The target was acylphosphatase from Halobacillus: MERRHIIVHGRVQGVGFRASVQQVAVRLEVNGWIKNKSDGTVELEAEGNSDQLDHLEQEIEKGPSPFAKVRHMDVSKKEPTQKENKFQVIH

The starting nanobody, numbered sequentially along its chain, was: EVQLVESGGGLVQPGGSLTLSCAASGFTISGYEAAWYRQAPGKKRELVAYIGIDGSTNYMKSVKGRFTISRDNAKNSVYLQMNSLRAEDTAVYYCAARNIVTLALYWGQGTLVTVSS

Backbone model:
């Protein structure tokens, strides 16, 4: 069980990005949350096993929506909380 | 049958305006996010404008302030208003629509826009 904090840079707001990431997370059985930041980036925290989280990062980096373009991801590790039982879009 | 049909392309002088239309048939556009793409000769297809089901929009930098994407769910259509047209806007313009639940993506056949003296 791992938890990762990720900041996504690029054309990632106003292009259906958060909803697309949520669909990927649900398919991979990854819990956590995702939200837009005021600086134009997208912030998420994701909790799952290493393989699930690696796959999630790969899908995000490829662009989970055809309308989005991911330029860069800042990834750091966090302690698992086991607080989430879903992957939620926060507004 | 599911279709997106673009119309409104043509020849226009620099500084002129055109309105492109994208009519959906075989499905209801209100459940779809939509976008306009363009492809100039010898170039890769690029995103021009996006509109979400909630009306949120995004534009490529070179068209921001000149182009406006809109949707009319009652007419089952998406539009691109193009103002202050430049020679570099010459391209085939494509409409795309994506279902937010199934993630299915549909494309139109394109409409040619030529900006020339």

All structures and binding outcomes described here were predicted by computation, and none came from an assay.

The first variant carried V101Q in the nanobody's CDR3. The starting design had no reliable pose, so valine's contacts were unknown. With glutamine swapped in, the binder ended up with about the same predicted binding. Its placement remained uncertain, and the starting design stayed the template, the best design so far on which each variant was built.

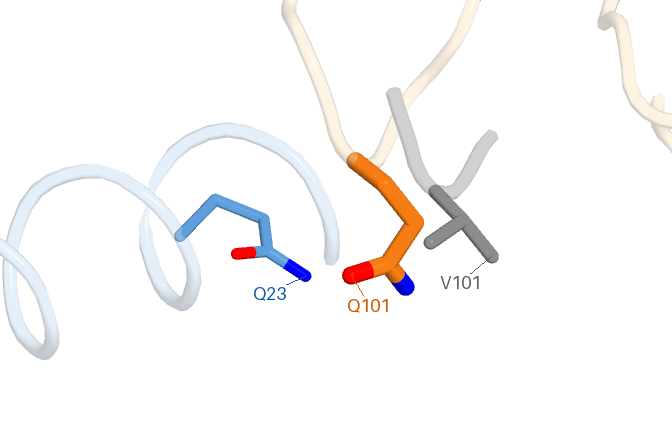
V101Q near target Q23, with the old side chain in gray, the new one in orange and the target in blue. Throughout, dashed lines are the polar contacts of just the one model drawn; the text follows the consensus of the predictions, so the two can differ.

Y50L replaced a CDR2 tyrosine whose contacts were likewise unknown. In the predictions, this variant seemed to bind less strongly than the template. It had no dependable pose either, so no contact could explain the difference.

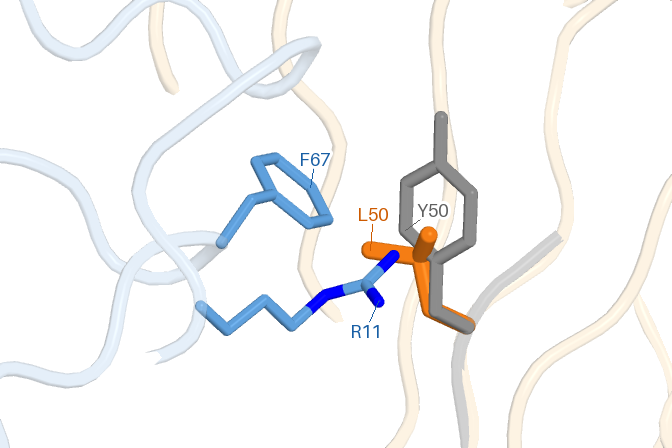
Y50L with target R11 and F67, the old binder laid onto the new pose.

L103R put a long, positively charged side chain in place of a CDR3 leucine with no assignable contacts. It was worth a look, because it greatly improved predicted binding. The nanobody now took a well-defined pose, with R103 lying against target R27. Arginines can stack despite their like charges, which may have helped, although that pairing hardly explained so large a gain. This variant became the template.

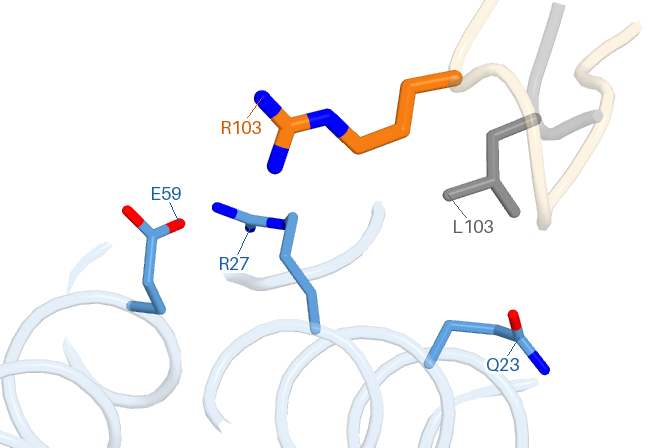
L103R with target Q23, R27 and E59.

R103G removed the side chain that rested against target R27. The predicted affinity conferred by glycine trailed that of the template. G103 made no lasting contact with the target, suggesting that the arginine's packing had been useful despite the nearby positive charge. Glycine may also have loosened the loop.

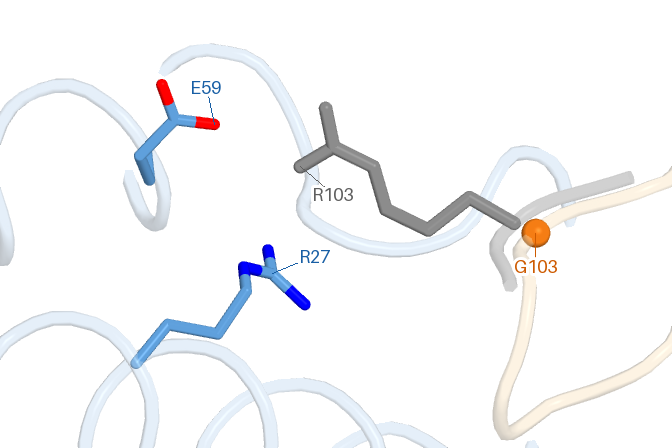
R103G with target R27 and E59.

Y50R changed the CDR2 tyrosine, which in this template lay against target G14, V15 and F67 and hydrogen-bonded to the backbone of G16. With arginine swapped in, the nanobody ended up a far weaker binder in the model. It could no longer be placed reliably. An aromatic ring probably suited this largely nonpolar patch, formed by two target loops, better than a flexible, charged chain did.

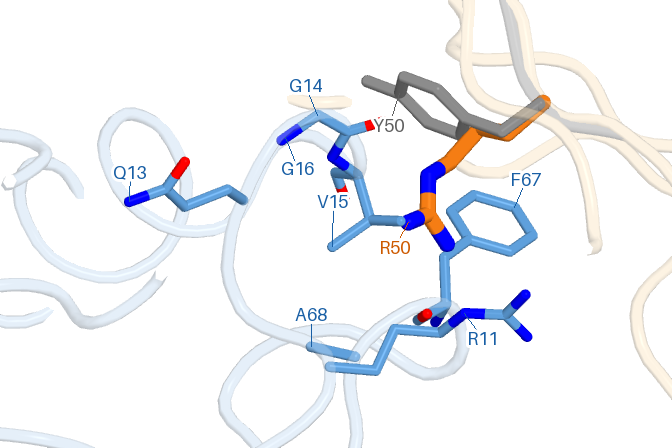
Y50R laid onto the earlier pose, with target R11, G14, V15, G16 and F67.

L105R altered a CDR3 leucine that sat against target P66. The variant seemed, by prediction, to bind far less strongly than the template. No trustworthy pose emerged. Proline's ring offers a nonpolar surface, which leucine likely covered more favorably than a charged residue could.

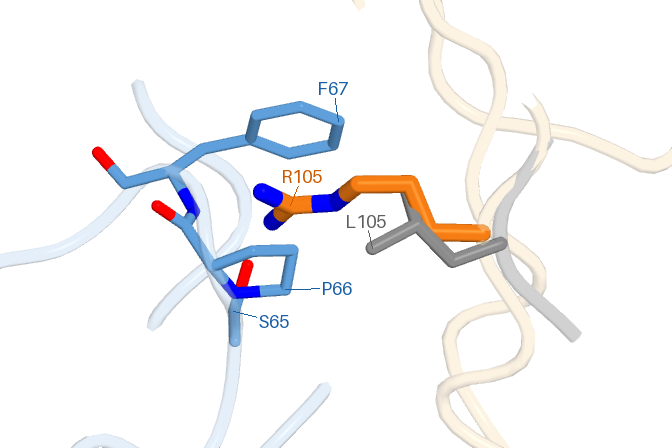
L105R laid onto the earlier pose, with target S65, P66 and F67.

R103K exchanged the arginine lying against target R27 for another positive residue. It merited a look, because it impaired predicted binding. Lysine remained near R27 without packing against it. Elsewhere, binder R98 lost its hydrogen bond to target S20, and binder I100 lost contact with target A19. Lysine apparently kept the repulsion without the benefit of arginine's flat guanidinium group.

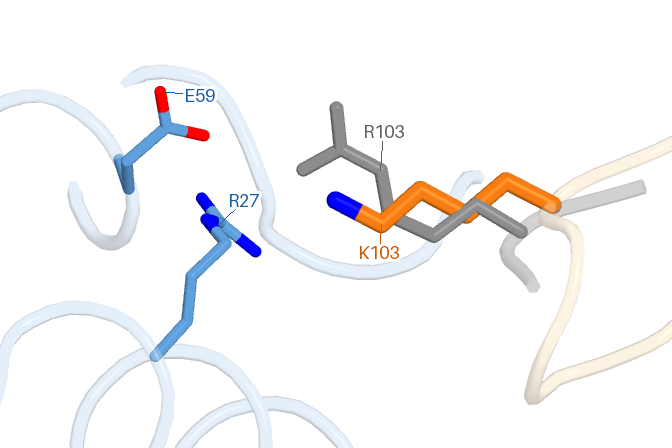
R103K with target R27 and E59.

A35M lengthened a CDR1 alanine that touched target F67. The computed affinity conferred by methionine fell far behind that of the template. The pose became uncertain, plausibly because the longer side chain occupied space needed by the target's phenyl ring.

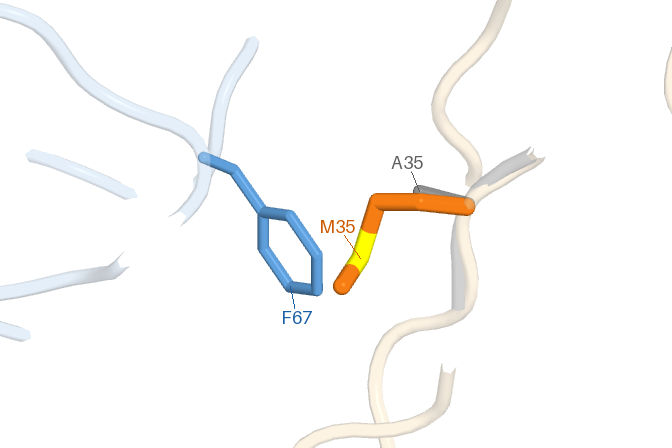
A35M laid onto the earlier pose, with target F67.

R98F and V101F came together in CDR3. R98 had hydrogen-bonded to target S20 and the backbone of P64 while lying along S65, P66 and F67, and V101 had only grazed target Q23. With both phenylalanines swapped in, the nanobody ended up a stronger predicted binder. F98 kept the packing without the hydrogen bonds, and F101 settled against Q23 on the target's helix. Binder A96 gained contact with target F67 and binder R103 hydrogen-bonded to the target's P64 backbone, while binder N58 lost contact with target V15. Broader nonpolar packing may have outweighed the lost bonds, but neither substitution could be credited alone. Both were carried forward.

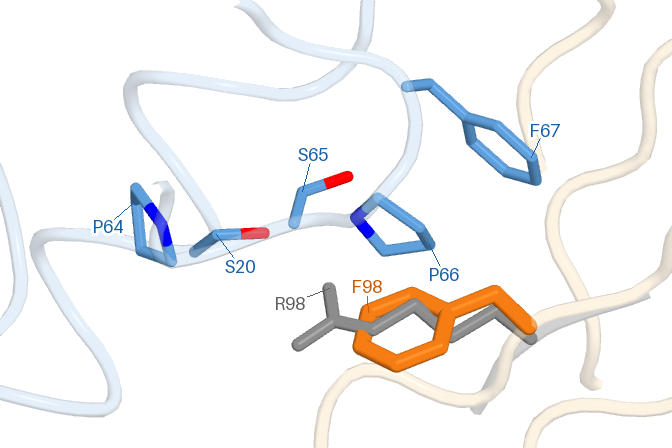
R98F with target S20, P64, S65, P66 and F67.

A35L placed a branched side chain where alanine met target F67. This variant seemed to bind far less strongly than the new template in the predictions. Like the methionine variant, it lacked a reliable pose. Both replacements were hydrophobic, so size was the likelier problem.

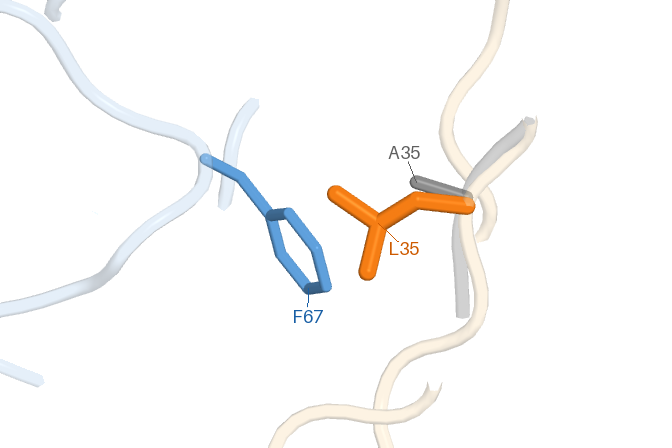
A35L laid onto the earlier pose, with target F67.

I29L changed a CDR1 residue with no persistent target contact. It was notable for leaving predicted binding about where it was. Leucine did not engage the target either, as might be expected of a conservative change away from the interface. The template kept I29.

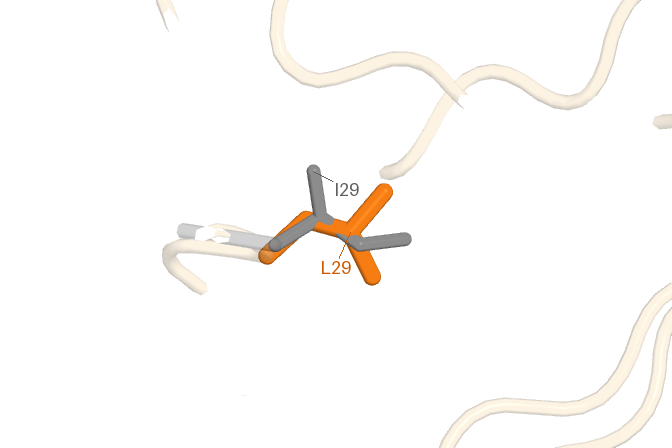
I29L, with no target residue close enough to be drawn.

E33V and N58L were made together, replacing a CDR1 glutamate that touched target F67 and a CDR2 asparagine that touched target G14. The predicted affinity conferred by the pair trailed far behind that of the template. The pose shifted, leaving V33 brushing target Q23 and L58 against target A19. Binder R45 now met target F67, and binder Y50 met target A19 and Q23. Gone were the contacts of binder A35 with target F67 and binder L47 with target R11, along with the hydrogen bond from binder Y37 to the target's P66 backbone. The new arrangement apparently compensated poorly, though the blame could not be assigned to either substitution.

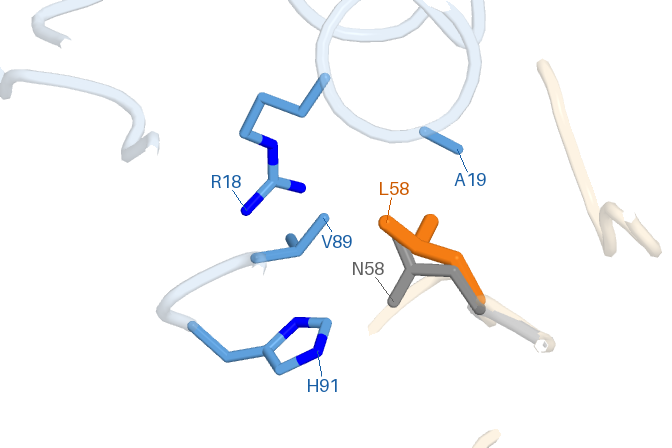
N58L with target R18, A19, V89 and H91, the old binder laid onto the new pose.

N58S shortened the asparagine beside target G14. With serine swapped in, the nanobody ended up binding much like the template in the model. S58 kept the contact and added a hydrogen bond to the G14 backbone, a gain perhaps offset by the cost of displacing water. The template retained asparagine.

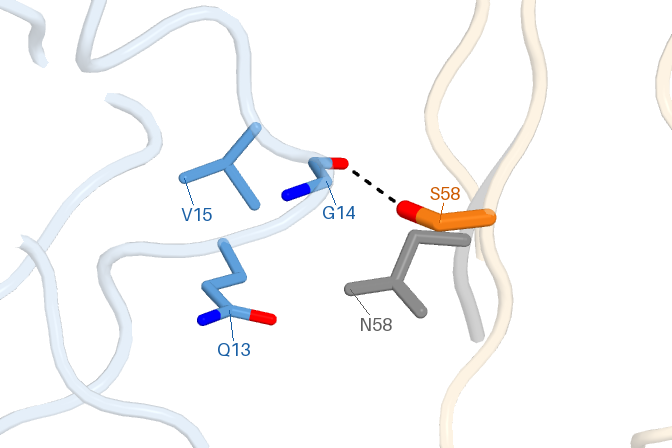
N58S with target Q13, G14 and V15.

A96Y put a large ring at a CDR3 position where alanine rested against target F67. The variant seemed, computationally, to bind far less strongly than the template. It had no dependable pose, which suggested that this alanine, like A35, left necessary room for F67.

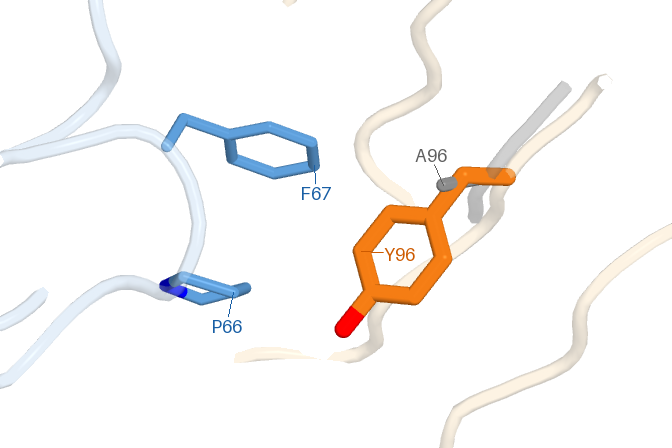
A96Y with target P66 and F67.

I53T replaced a CDR2 isoleucine that had no lasting contact with the target. It was worth a look, because it improved predicted binding. Threonine, smaller and more polar, made no lasting contact either, so the interface did not explain the gain. The substitution joined the template.

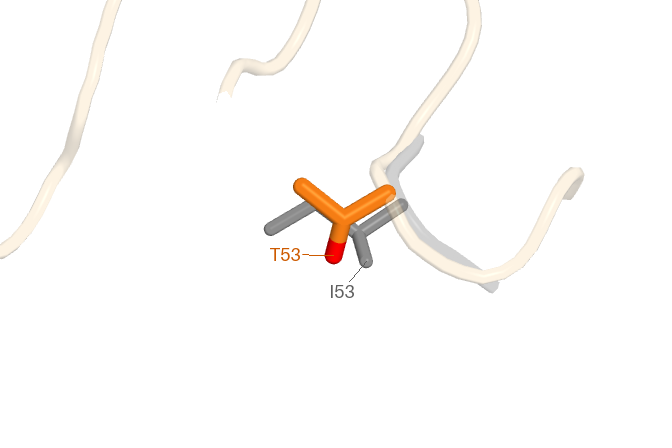
I53T, with no target residue close enough to be drawn.

A96Y was then combined with R103H. In the template, A96 touched target F67 and R103 hydrogen-bonded to the target's P64 backbone. The modelled affinity conferred by the pair lay far below that of the template. The variant could not be placed with confidence. A96Y had been similarly damaging alone and could have accounted for the loss, so histidine's own effect remained unknown.

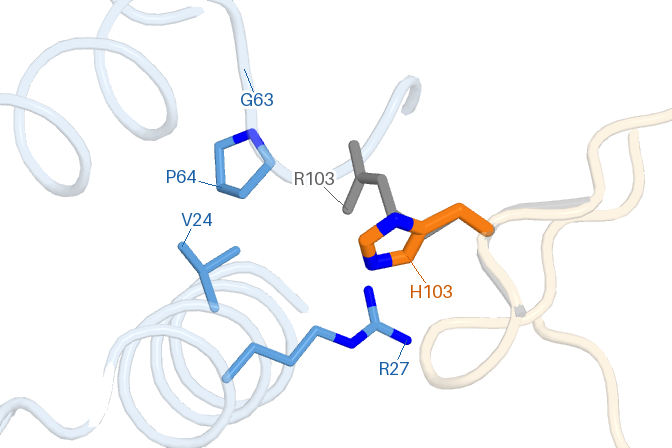
R103H laid onto the earlier pose, with target V24, R27, G63 and P64.

A34F enlarged a CDR1 alanine that only skimmed target F67. With phenylalanine swapped in, the binder ended up about level with the template in predicted binding. F34 still made only glancing contact, although binder L47 now also reached F67. Unlike its neighbor at position 35, this side chain probably pointed away from the target's ring. The substitution was not kept.

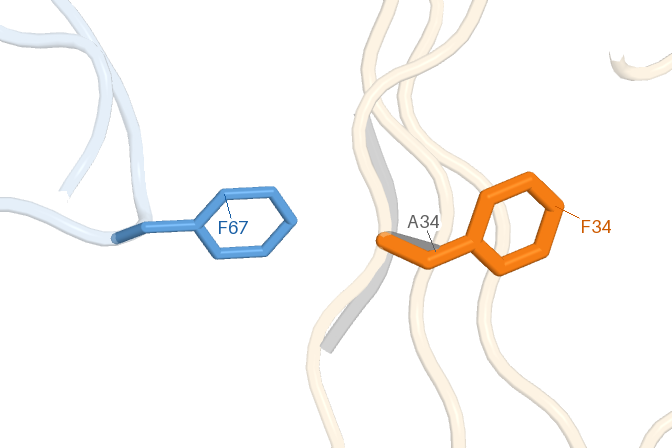
A34F with target F67.

Y50N put a small amide in place of the ring covering target G14, V15 and F67. In the predictions, this variant seemed to bind far less strongly than the template. No reliable pose remained. With leucine and arginine also having fallen short, the position appeared to need tyrosine's broad ring more than hydrophobicity or hydrogen bonding alone.

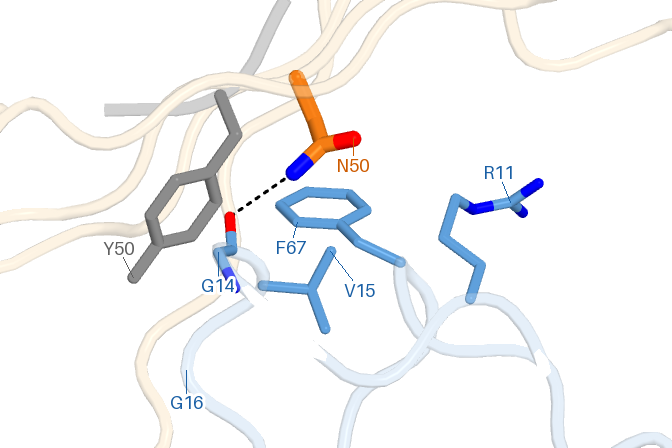
Y50N with target R11, G14, V15, G16 and F67.

F98L replaced the CDR3 ring that lay along target S65, P66 and F67. It deserved a look, because it severely impaired predicted binding. Leucine still touched P66 and F67 but no longer reached S65. Arginine and phenylalanine had each spanned that stretch, so reach and a flat face probably mattered here.

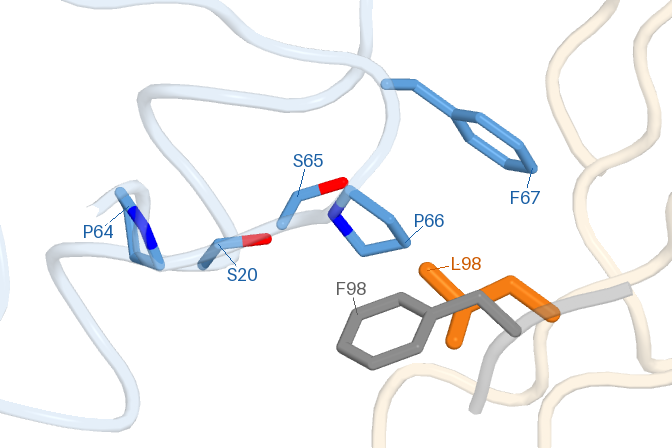
F98L with target S20, P64, S65, P66 and F67.

The best design overall carried I53T, R98F, V101F and L103R. It had a confidently modelled interface and was predicted to bind far better than the starting nanobody. Its sequence was: EVQLVESGGGLVQPGGSLTLSCAASGFTISGYEAAWYRQAPGKKRELVAYIGTDGSTNYMKSVKGRFTISRDNAKNSVYLQMNSLRAEDTAVYYCAAFNIFTRALYWGQGTLVTVSS

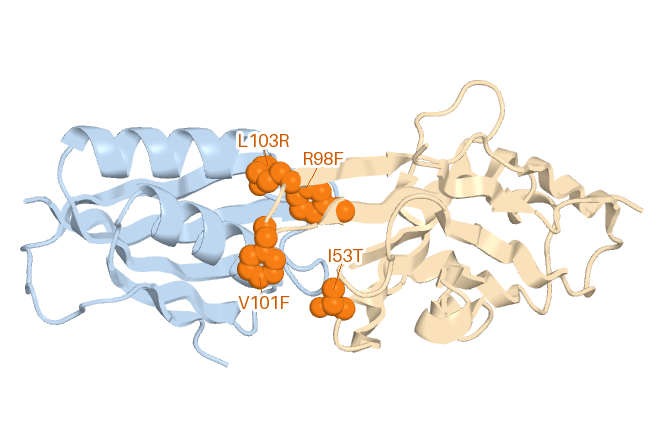
The final complex, with the target in pale blue, the binder in pale orange and the side chains that differ from the start as orange spheres.

The predictions favored a binder that enclosed the target's P64 to F67 loop, especially F67. Binder E33, A35, Y37, Y50, A96 and F98 surrounded that ring, with small side chains preferred at 35 and 96 and aromatic ones at 50 and 98. Nonpolar L105 covered target P66, while framework Y37 and CDR3 R103 hydrogen-bonded to the loop's backbone. At binder position 103, arginine fared better than leucine, glycine or lysine.

Around this core, binder Y50 and N58 met the target loop at G14, with serine an equally acceptable small polar residue at 58, and binder L47 met target R11. Hydrophobic I100 and F101 of the binder lay on the target helix around A19 and Q23, although their individual contributions were not established. Threonine was favored over isoleucine at binder position 53 without an evident contact.

The predictions argued against bulk at binder positions 35 and 96, nonaromatic replacements for Y50, leucine at 98, arginine at 105, and the pairing of E33V with N58L. Above all, they favored leaving room for target F67 and lining that space with flat aromatic side chains.